Recognition of a Pseudomonas colicin immunity protein by a nanobody

The target was a colicin immunity domain-containing protein from Pseudomonas aeruginosa, and the binder a nanobody of 121 residues.

Target sequence: MSKAMVDLAKQLVESKIGGSEFASKFFSQWRAERASGQLRGDDKNLGSCLSELFSLADSCVDGERVNQSDLTEVELRAEVKSTLARFKYI

Starting nanobody: EVQLVESGGGTVQPGGSLRLSCEVSGTSVSSNAVGWDRQAPGKQRELVATIYKSGMILYADSVKGRFAISRDKDKNTVYLEMNNLKPEDTAVYYCDVEYFLSPGGEYVVSWGQGTQVTVSS

Here is the predicted structure of the unmutated complex.
């Protein structure tokens, strides 16, 4: 696992990208790392952080809420910021 | 335990269409990222299409505009509509589910046995 997805999450927190762009780029990067075998990693802190960011990115909706866990962009940014802080990336 | 069973493969002529189905058990198709991989003889497995819990869909560039992924929550089934098929689409197609064993836990991909798609004249 690389820190590229953490860097995307920081851009979201800094309001440089929106929730939809974050989710799209996050999953595109995840797919690339899955294809290259990079998702196997030794960094447990990074792995745990990325697993939570995956769930948050997958909770971002572009439109009406469908599930109780769905997040608006504002809520997503707050949750991502909290996650990055808890795992010491900000 | 997550299990996946693919069906709907076959042989078609170039330009033809097929619809693949994947019945999932052990988890929900609406609660996880689900999708399709393919592997041609002598090549590495390629991600084809994924539909995420949020409803976001990502495709490989080689299939955009020709393939459509969907899911049916009531039947717990994932579909891949394949149109305008080309010889380079010939492969074994695998349904997959991506999930974590626990929050912050181990990342897992489960896939089925695969279904053969052959595009030839």
């Amino acid at each position: 696992m690389s820190k590229a997805m953490v860097d995307l999450a920081k851009q979201l927190v800094e309001s440089k990208i929106g929730g939809s762009e974050f989710a799209s780029k996050f999953f595109s990067q995840w797919r690339a790392e899955r294809a290259s075998g990079q998702l196997r990693g030794d960094d447990k802190n990074l792995g745990s952080c990325l697993s939570e960011l995956f769930s948050l990115a997958d909770s971002c909706v572009d439109g009406e809420r469908v599930n109780q866990s769905d997040l608006t962009e504002v809520e997503l940014r707050a949750e991502v910021k909290s996650t990055l802080a808890r795992f010491k990336y900000i | 335990e997550v299990q996946l069973v693919e069906s709907g493969g076959g042989t078609v002529q170039p330009g033809g269409s097929l619809r693949l189905s994947c019945e999932v058990s052990g988890t929900s198709v609406s609660s996880n990222a689900v999708g399709w991989d393919r592997q041609a003889p002598g090549k590495q497995r390629e991600l084809v299409a994924t539909i995420y819990k949020s409803g976001m869909i990502l495709y490989a560039d080689s299939v955009k505009g020709r393939f459509a992924i969907s899911r049916d929550k009531d039947k717990n089934t994932v579909y891949l509509e394949m149109n305008n098929l080309k010889p380079e689409d010939t492969a074994v197609y695998y349904c997959d589910v991506e999930y974590f064993l626990s929050p912050g836990g181990e990342y897992v991909v489960s896939w089925g046995q695969g279904t053969q798609v052959t595009v030839s004249s």

The site was largely helical. It combined the target's nonpolar Phe27, Trp30, Leu39 and Phe54 with its charged Arg31, Arg34 and Asp58 and several serines. Residues are numbered sequentially along each chain, without an antibody numbering scheme.

All structures and binding outcomes here were computed, with no measurements behind them. Each trial mutated the working design, the best sequence up to that point, and was compared with it.

1. For binding to the target, Leu58→Ile was predicted to be beneficial. Both side chains at this CDR2 position rested against the target's Phe27 and Arg31. The β-branched isomer may have fitted that surface better, although the contacts showed no clear reason for the gain. Ile58 entered the working design.

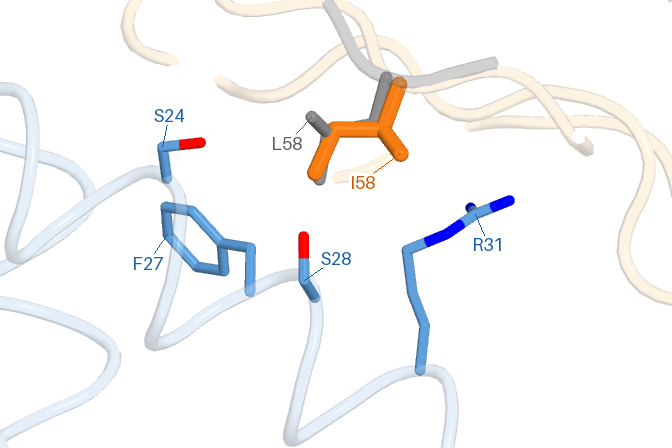
Leu58→Ile, with the old side chain gray, the new one orange, and target Ser24, Phe27, Ser28 and Arg31 blue. Throughout, dashed lines are the polar contacts of just the one model drawn; the text goes by what most predictions agree on, which may be fewer bonds.

2. Carrying Tyr59→Glu and Gly104→Phe, the nanobody was expected to bind less readily. CDR2 position 59 only grazed target Arg31 in either form. In CDR3, Gly104 had made backbone hydrogen bonds to target Ser48 and Ser51, whereas phenylalanine lay against target Glu52 and Phe87 instead. That exchange was a plausible cost, but the mutations were not separated, and neither was kept.

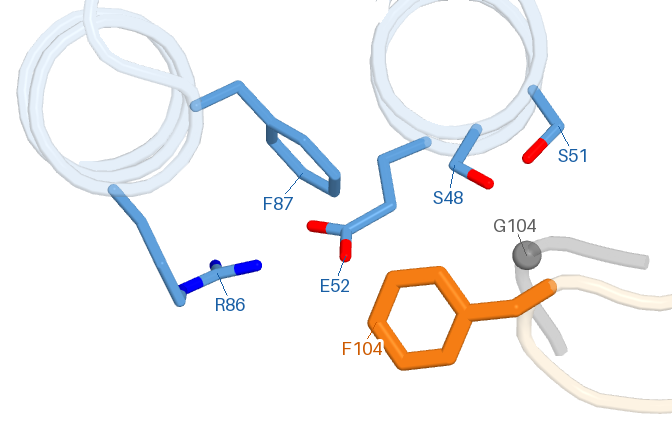
Gly104→Phe beside target Ser48, Ser51, Glu52 and Phe87.

3. Ala33→Pro gave essentially no change in predicted binding. The CDR1 alanine had scarcely reached target Phe54, while the proline ring packed against it. The binder's Tyr52 meanwhile left Phe54 for target Asp58, so gains and losses may have cancelled. The working design retained alanine.

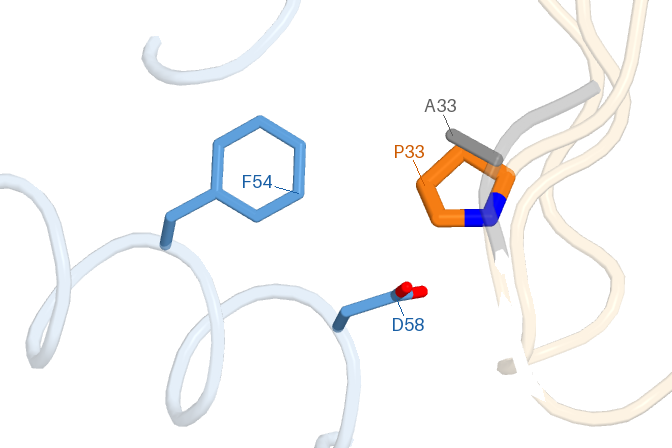
Ala33→Pro with target Phe54 and Asp58.

4. When Glu98→Gln and Val109→Phe were introduced, the modelled complex was far weaker. Both CDR3 residues had met target Arg34, the glutamate through a salt bridge and the valine through packing. The variant could not be placed reliably on the target and was dropped. Lost charge, added bulk or both may have been responsible.

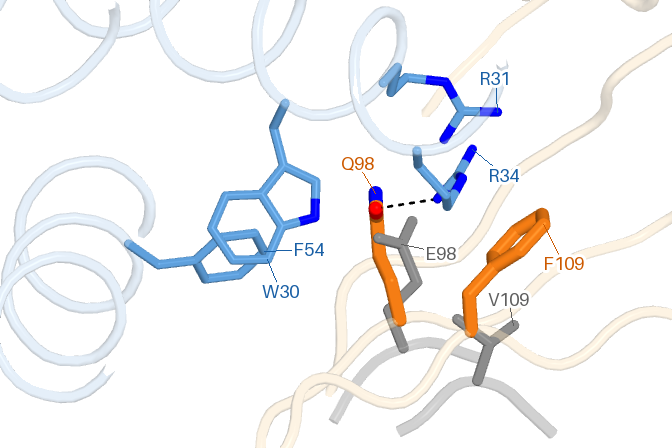
Glu98→Gln and Val109→Phe near target Trp30, Arg31, Arg34 and Phe54.

5. Binding was computed for Gly104→Ala with Tyr107→Arg, which hurt it severely. In CDR3, Tyr107 had hydrogen-bonded to target Trp30 and packed against both Trp30 and Leu39, while Gly104 bonded to the two target serines. No dependable binding geometry emerged, and the pair was discarded. Arginine probably suited the nonpolar patch poorly, though alanine may also have restricted the loop's backbone.

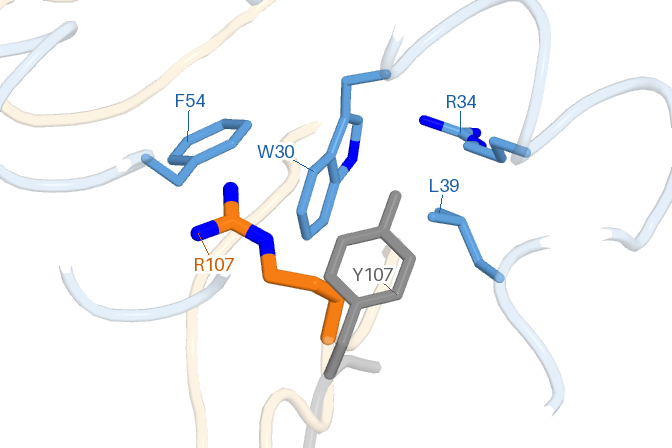
Tyr107→Arg among target Trp30, Arg34, Leu39 and Phe54.

6. Against the working design, the Tyr52→Arg variant ranked lower for predicted binding. The CDR2 tyrosine had packed against target Phe27 and Phe54. Arginine kept the Phe27 contact and formed a salt bridge with target Asp58, but gave up Phe54 and brought its positive charge close to target Arg31. The new ion pair apparently did not repay these costs, and tyrosine stayed.

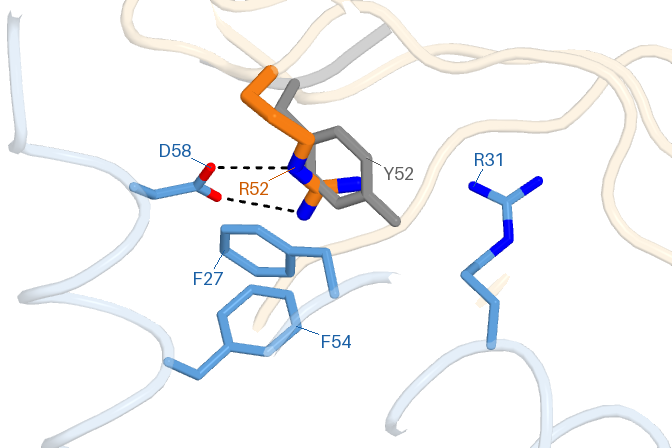
Tyr52→Arg with target Phe27, Arg31, Phe54 and Asp58.

7. Ala33→Pro together with Ser54→Gln was beneficial for modelled binding. Proline again packed against target Phe54. In CDR2, glutamine preserved the backbone hydrogen bond to target Asp58, replaced serine's other bond to that residue with packing, and reached far enough to hydrogen-bond to the backbone of target Cys60. Since proline alone had been neutral, the gain probably came from glutamine or from the combination. Both were carried forward.

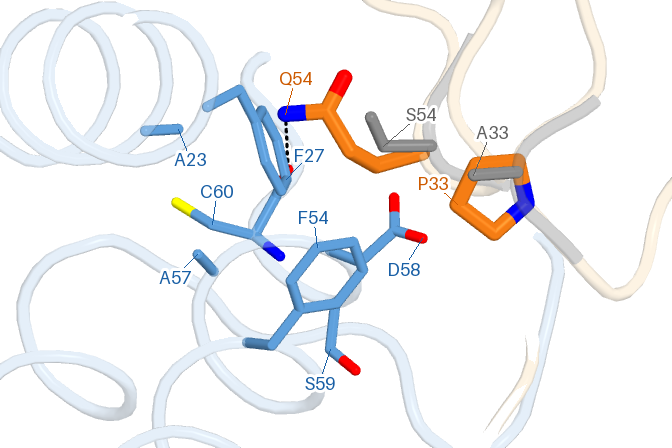
Ser54→Gln and Ala33→Pro near target Phe27, Phe54, Asp58 and Cys60.

8. With Pro33→Val and Tyr59→Met, the nanobody was predicted to bind much less readily. Valine still touched target Phe54, and methionine lost only a marginal contact with target Arg31. Nearby, however, binder Tyr52 parted from target Phe54 and Asp58, and binder Gln54 lost its backbone hydrogen bond to Asp58. This suggested that one or both mutations had disturbed CDR2, and neither was retained.

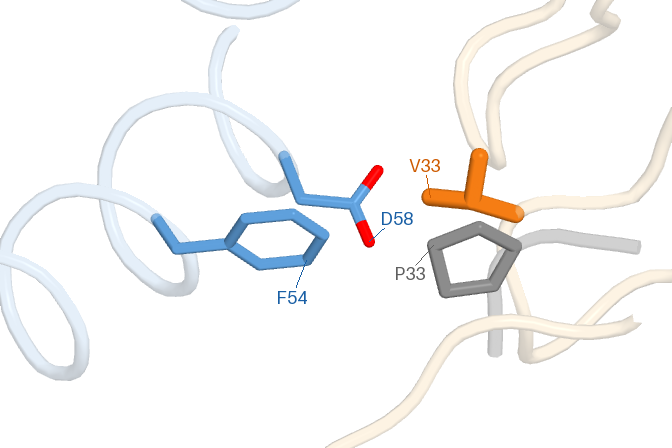
Pro33→Val beside target Phe54 and Asp58.

9. Pro33→Gly with Asp96→Gly made a far worse binder in the prediction. The pair removed the ring that lay on target Phe54 and a CDR3 salt bridge to target Arg34. Two glycines could also have loosened the loops, but without a trustworthy model of the complex the cause remained open. The working design was unchanged.

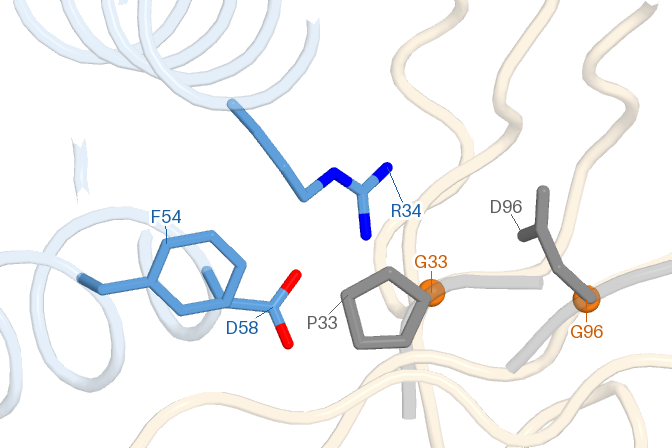
Pro33→Gly and Asp96→Gly with target Arg34, Phe54 and Asp58.

10. When Ile58→Glu was introduced, the predicted complex was much weaker. Isoleucine had rested against target Phe27 and Arg31, and the variant had no well-defined placement. Although glutamate might have paired with the arginine, placing a carboxylate against the phenyl ring probably cost more than it returned. Isoleucine was kept.

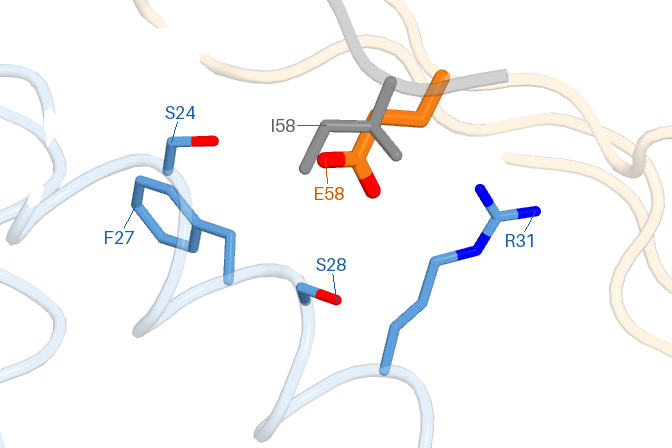
Ile58→Glu facing target Ser24, Phe27, Ser28 and Arg31.

11. Binding was computed for Asp96→Val with Tyr99→Arg, which helped it. Valine only brushed target Arg34, and the salt bridges to that residue from binder Asp96 and Glu98 both disappeared. Position 99, also in CDR3, made no lasting target contact before or after. Elsewhere, binder Leu47, Met56 and Tyr107 gained packing against target Ala35, Phe27 and Arg34, respectively. This packing may have outweighed the lost ion pairs, though neither mutation could be credited alone. Both joined the working design.

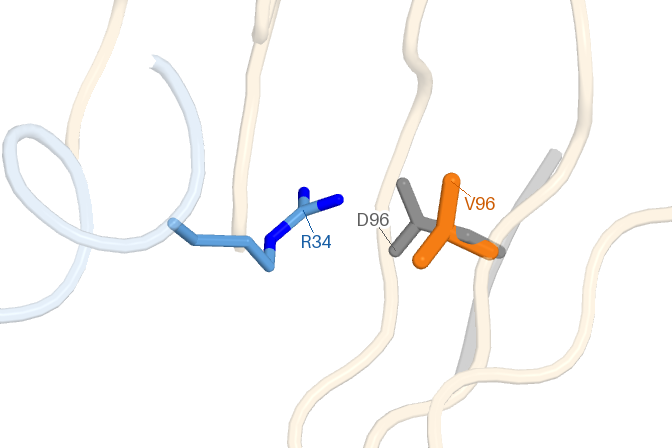
Asp96→Val near target Arg34.

12. Compared with the working design, the variant bearing Gln54→Lys and Met56→Tyr ranked far lower for predicted binding. Glutamine had packed against target Phe27 and hydrogen-bonded to target Asp58 and Cys60, whereas lysine made only glancing contacts. Methionine had covered target Ala23, Ser24 and Phe27, whereas tyrosine merely skimmed Phe27. The replacements seemed unable to seat this part of CDR2 closely, and both were rejected.

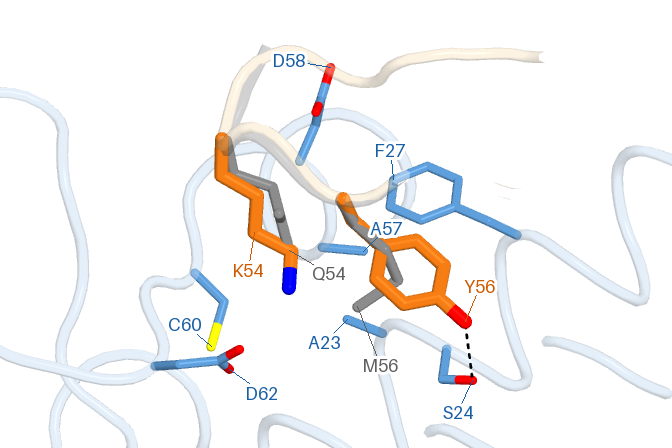
Gln54→Lys and Met56→Tyr with target Ala23, Ser24, Phe27, Asp58 and Cys60.

13. For binding to the target, Thr50→Asp was predicted to be strongly detrimental. At this CDR2 position, a hydrogen bond to target Arg31 became a salt bridge, and binder Glu98 also regained its bridge to target Arg34. Yet binder Tyr52 left target Phe54, and binder Gln54 and Gly104 lost their backbone hydrogen bonds to target Asp58 and Ser48. The ion pairs may have drawn the nanobody out of register, and threonine remained.

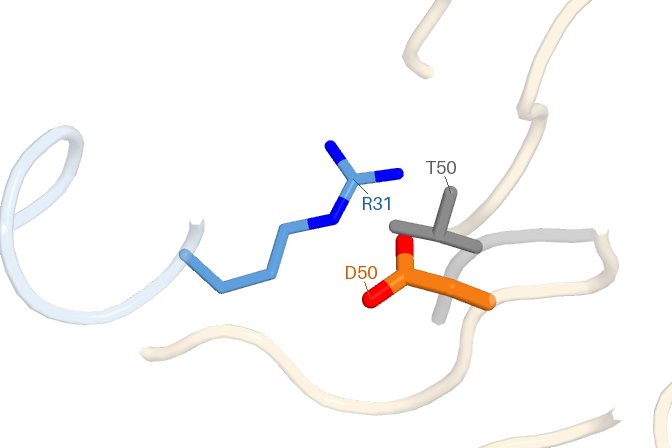
Thr50→Asp beside target Arg31.

14. Carrying Tyr52→Gly, the nanobody was expected to bind far less readily. The mutation removed the ring that had lain against target Phe27 and Phe54, and no reliable complex was obtained. That aromatic packing thus appeared important, although added backbone flexibility could have contributed. Glycine was not adopted.

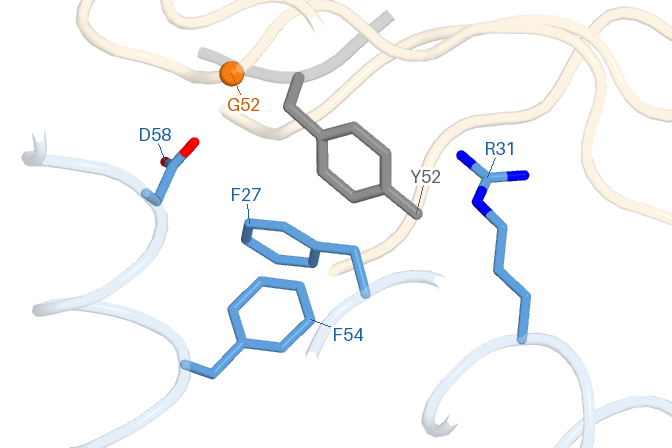
Tyr52→Gly with target Phe27, Arg31, Phe54 and Asp58.

15. Pro33→Asp with Gly104→Arg gave a much poorer predicted binder. One charge replaced the proline on target Phe54, and another replaced the glycine whose backbone bonded to target Ser48. Either burial of the aspartate or crowding by the arginine was plausible, but the variant's position on the target was uncertain. It was set aside.

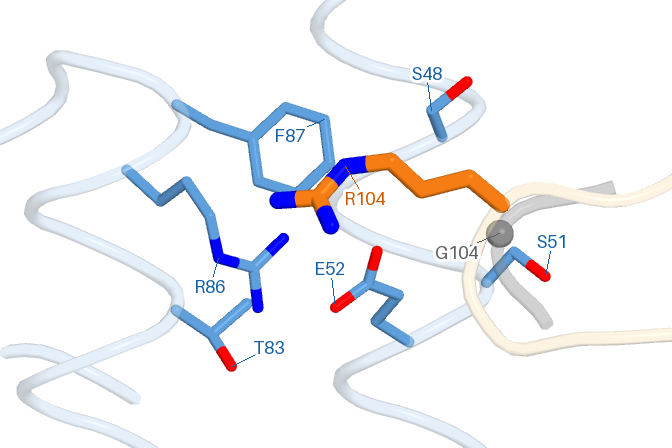
Gly104→Arg, laid onto the earlier design's pose, near target Ser48, Ser51, Glu52, Arg86 and Phe87.

16. When Tyr52→Asp and Gly104→Asp were introduced, the computed complex was far weaker. The original residues had supplied packing against target Phe27 and Phe54 and a backbone bond to target Ser48. No credible arrangement replaced these, and neither mutation was kept. Besides removing the ring, the pair may have introduced repulsion from target Asp58 and Glu52.

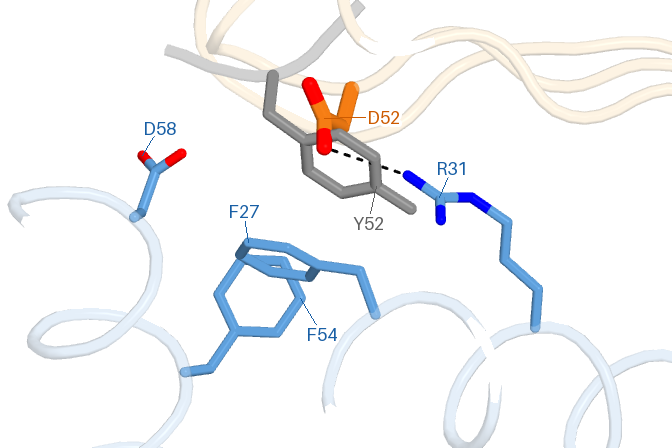
Tyr52→Asp among target Phe27, Arg31, Phe54 and Asp58.

17. Binding was modelled for Tyr52→Lys, which hurt it greatly. Tyrosine's contacts with the two target phenylalanines gave way to an unresolved interface, and lysine was rejected. Like the other replacements at this position, it probably lacked the broad aromatic face that suited this patch.

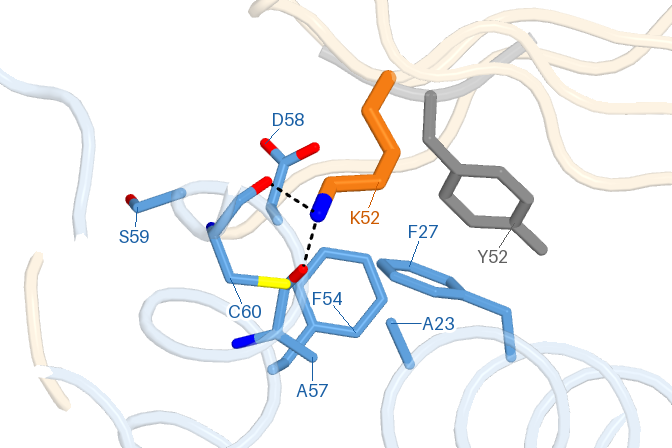
Tyr52→Lys near target Phe27, Phe54, Ala57 and Asp58.

The best design overall arose in trial 11. It carried Ala33→Pro, Ser54→Gln, Leu58→Ile, Asp96→Val and Tyr99→Arg, had a confidently modelled interface, and was predicted to bind far better than the starting nanobody.

Final sequence: EVQLVESGGGTVQPGGSLRLSCEVSGTSVSSNPVGWDRQAPGKQRELVATIYKQGMIIYADSVKGRFAISRDKDKNTVYLEMNNLKPEDTAVYYCVVERFLSPGGEYVVSWGQGTQVTVSS

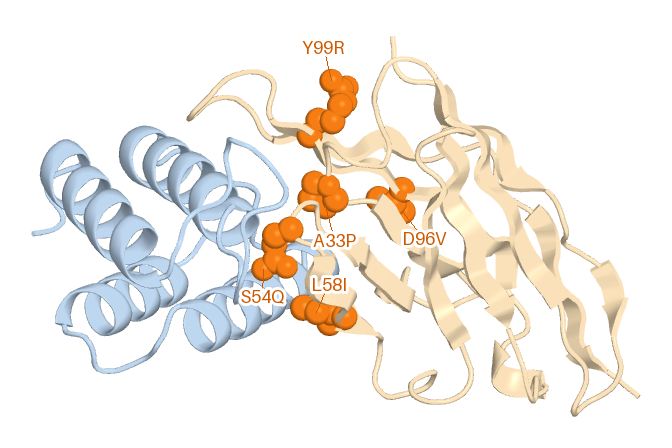
The final complex, with the target pale blue, the binder pale orange and the side chains that differ from the start as orange spheres.

The predictions favored a binder that covered the target's aromatic residues closely. Around target Phe27 and Phe54, this meant an aromatic ring at binder position 52, supported by nonpolar Pro33, Met56 and Ile58. Around target Trp30, the binder's aromatic Phe100 and Tyr107 did the same work, although Phe100 was never varied.

The favored polar contacts came from neutral binder Thr50 at target Arg31, binder Gln54 at target Asp58 and Cys60, and the backbone of binder Gly104 and Gly105 at target Ser48 and Ser51. The nanobody's framework Asp37 kept a salt bridge to target Arg34, while the CDR3 bridges were dispensable in the presence of Val96 and Arg99.

The predictions argued against replacing binder Tyr52 and against acids at binder positions 50 and 58. Replacing Gly104 also looked unfavorable, though it was tried only alongside other mutations. Despite the charged residues in this site, added salt bridges did not compensate for lost aromatic packing and backbone hydrogen bonds.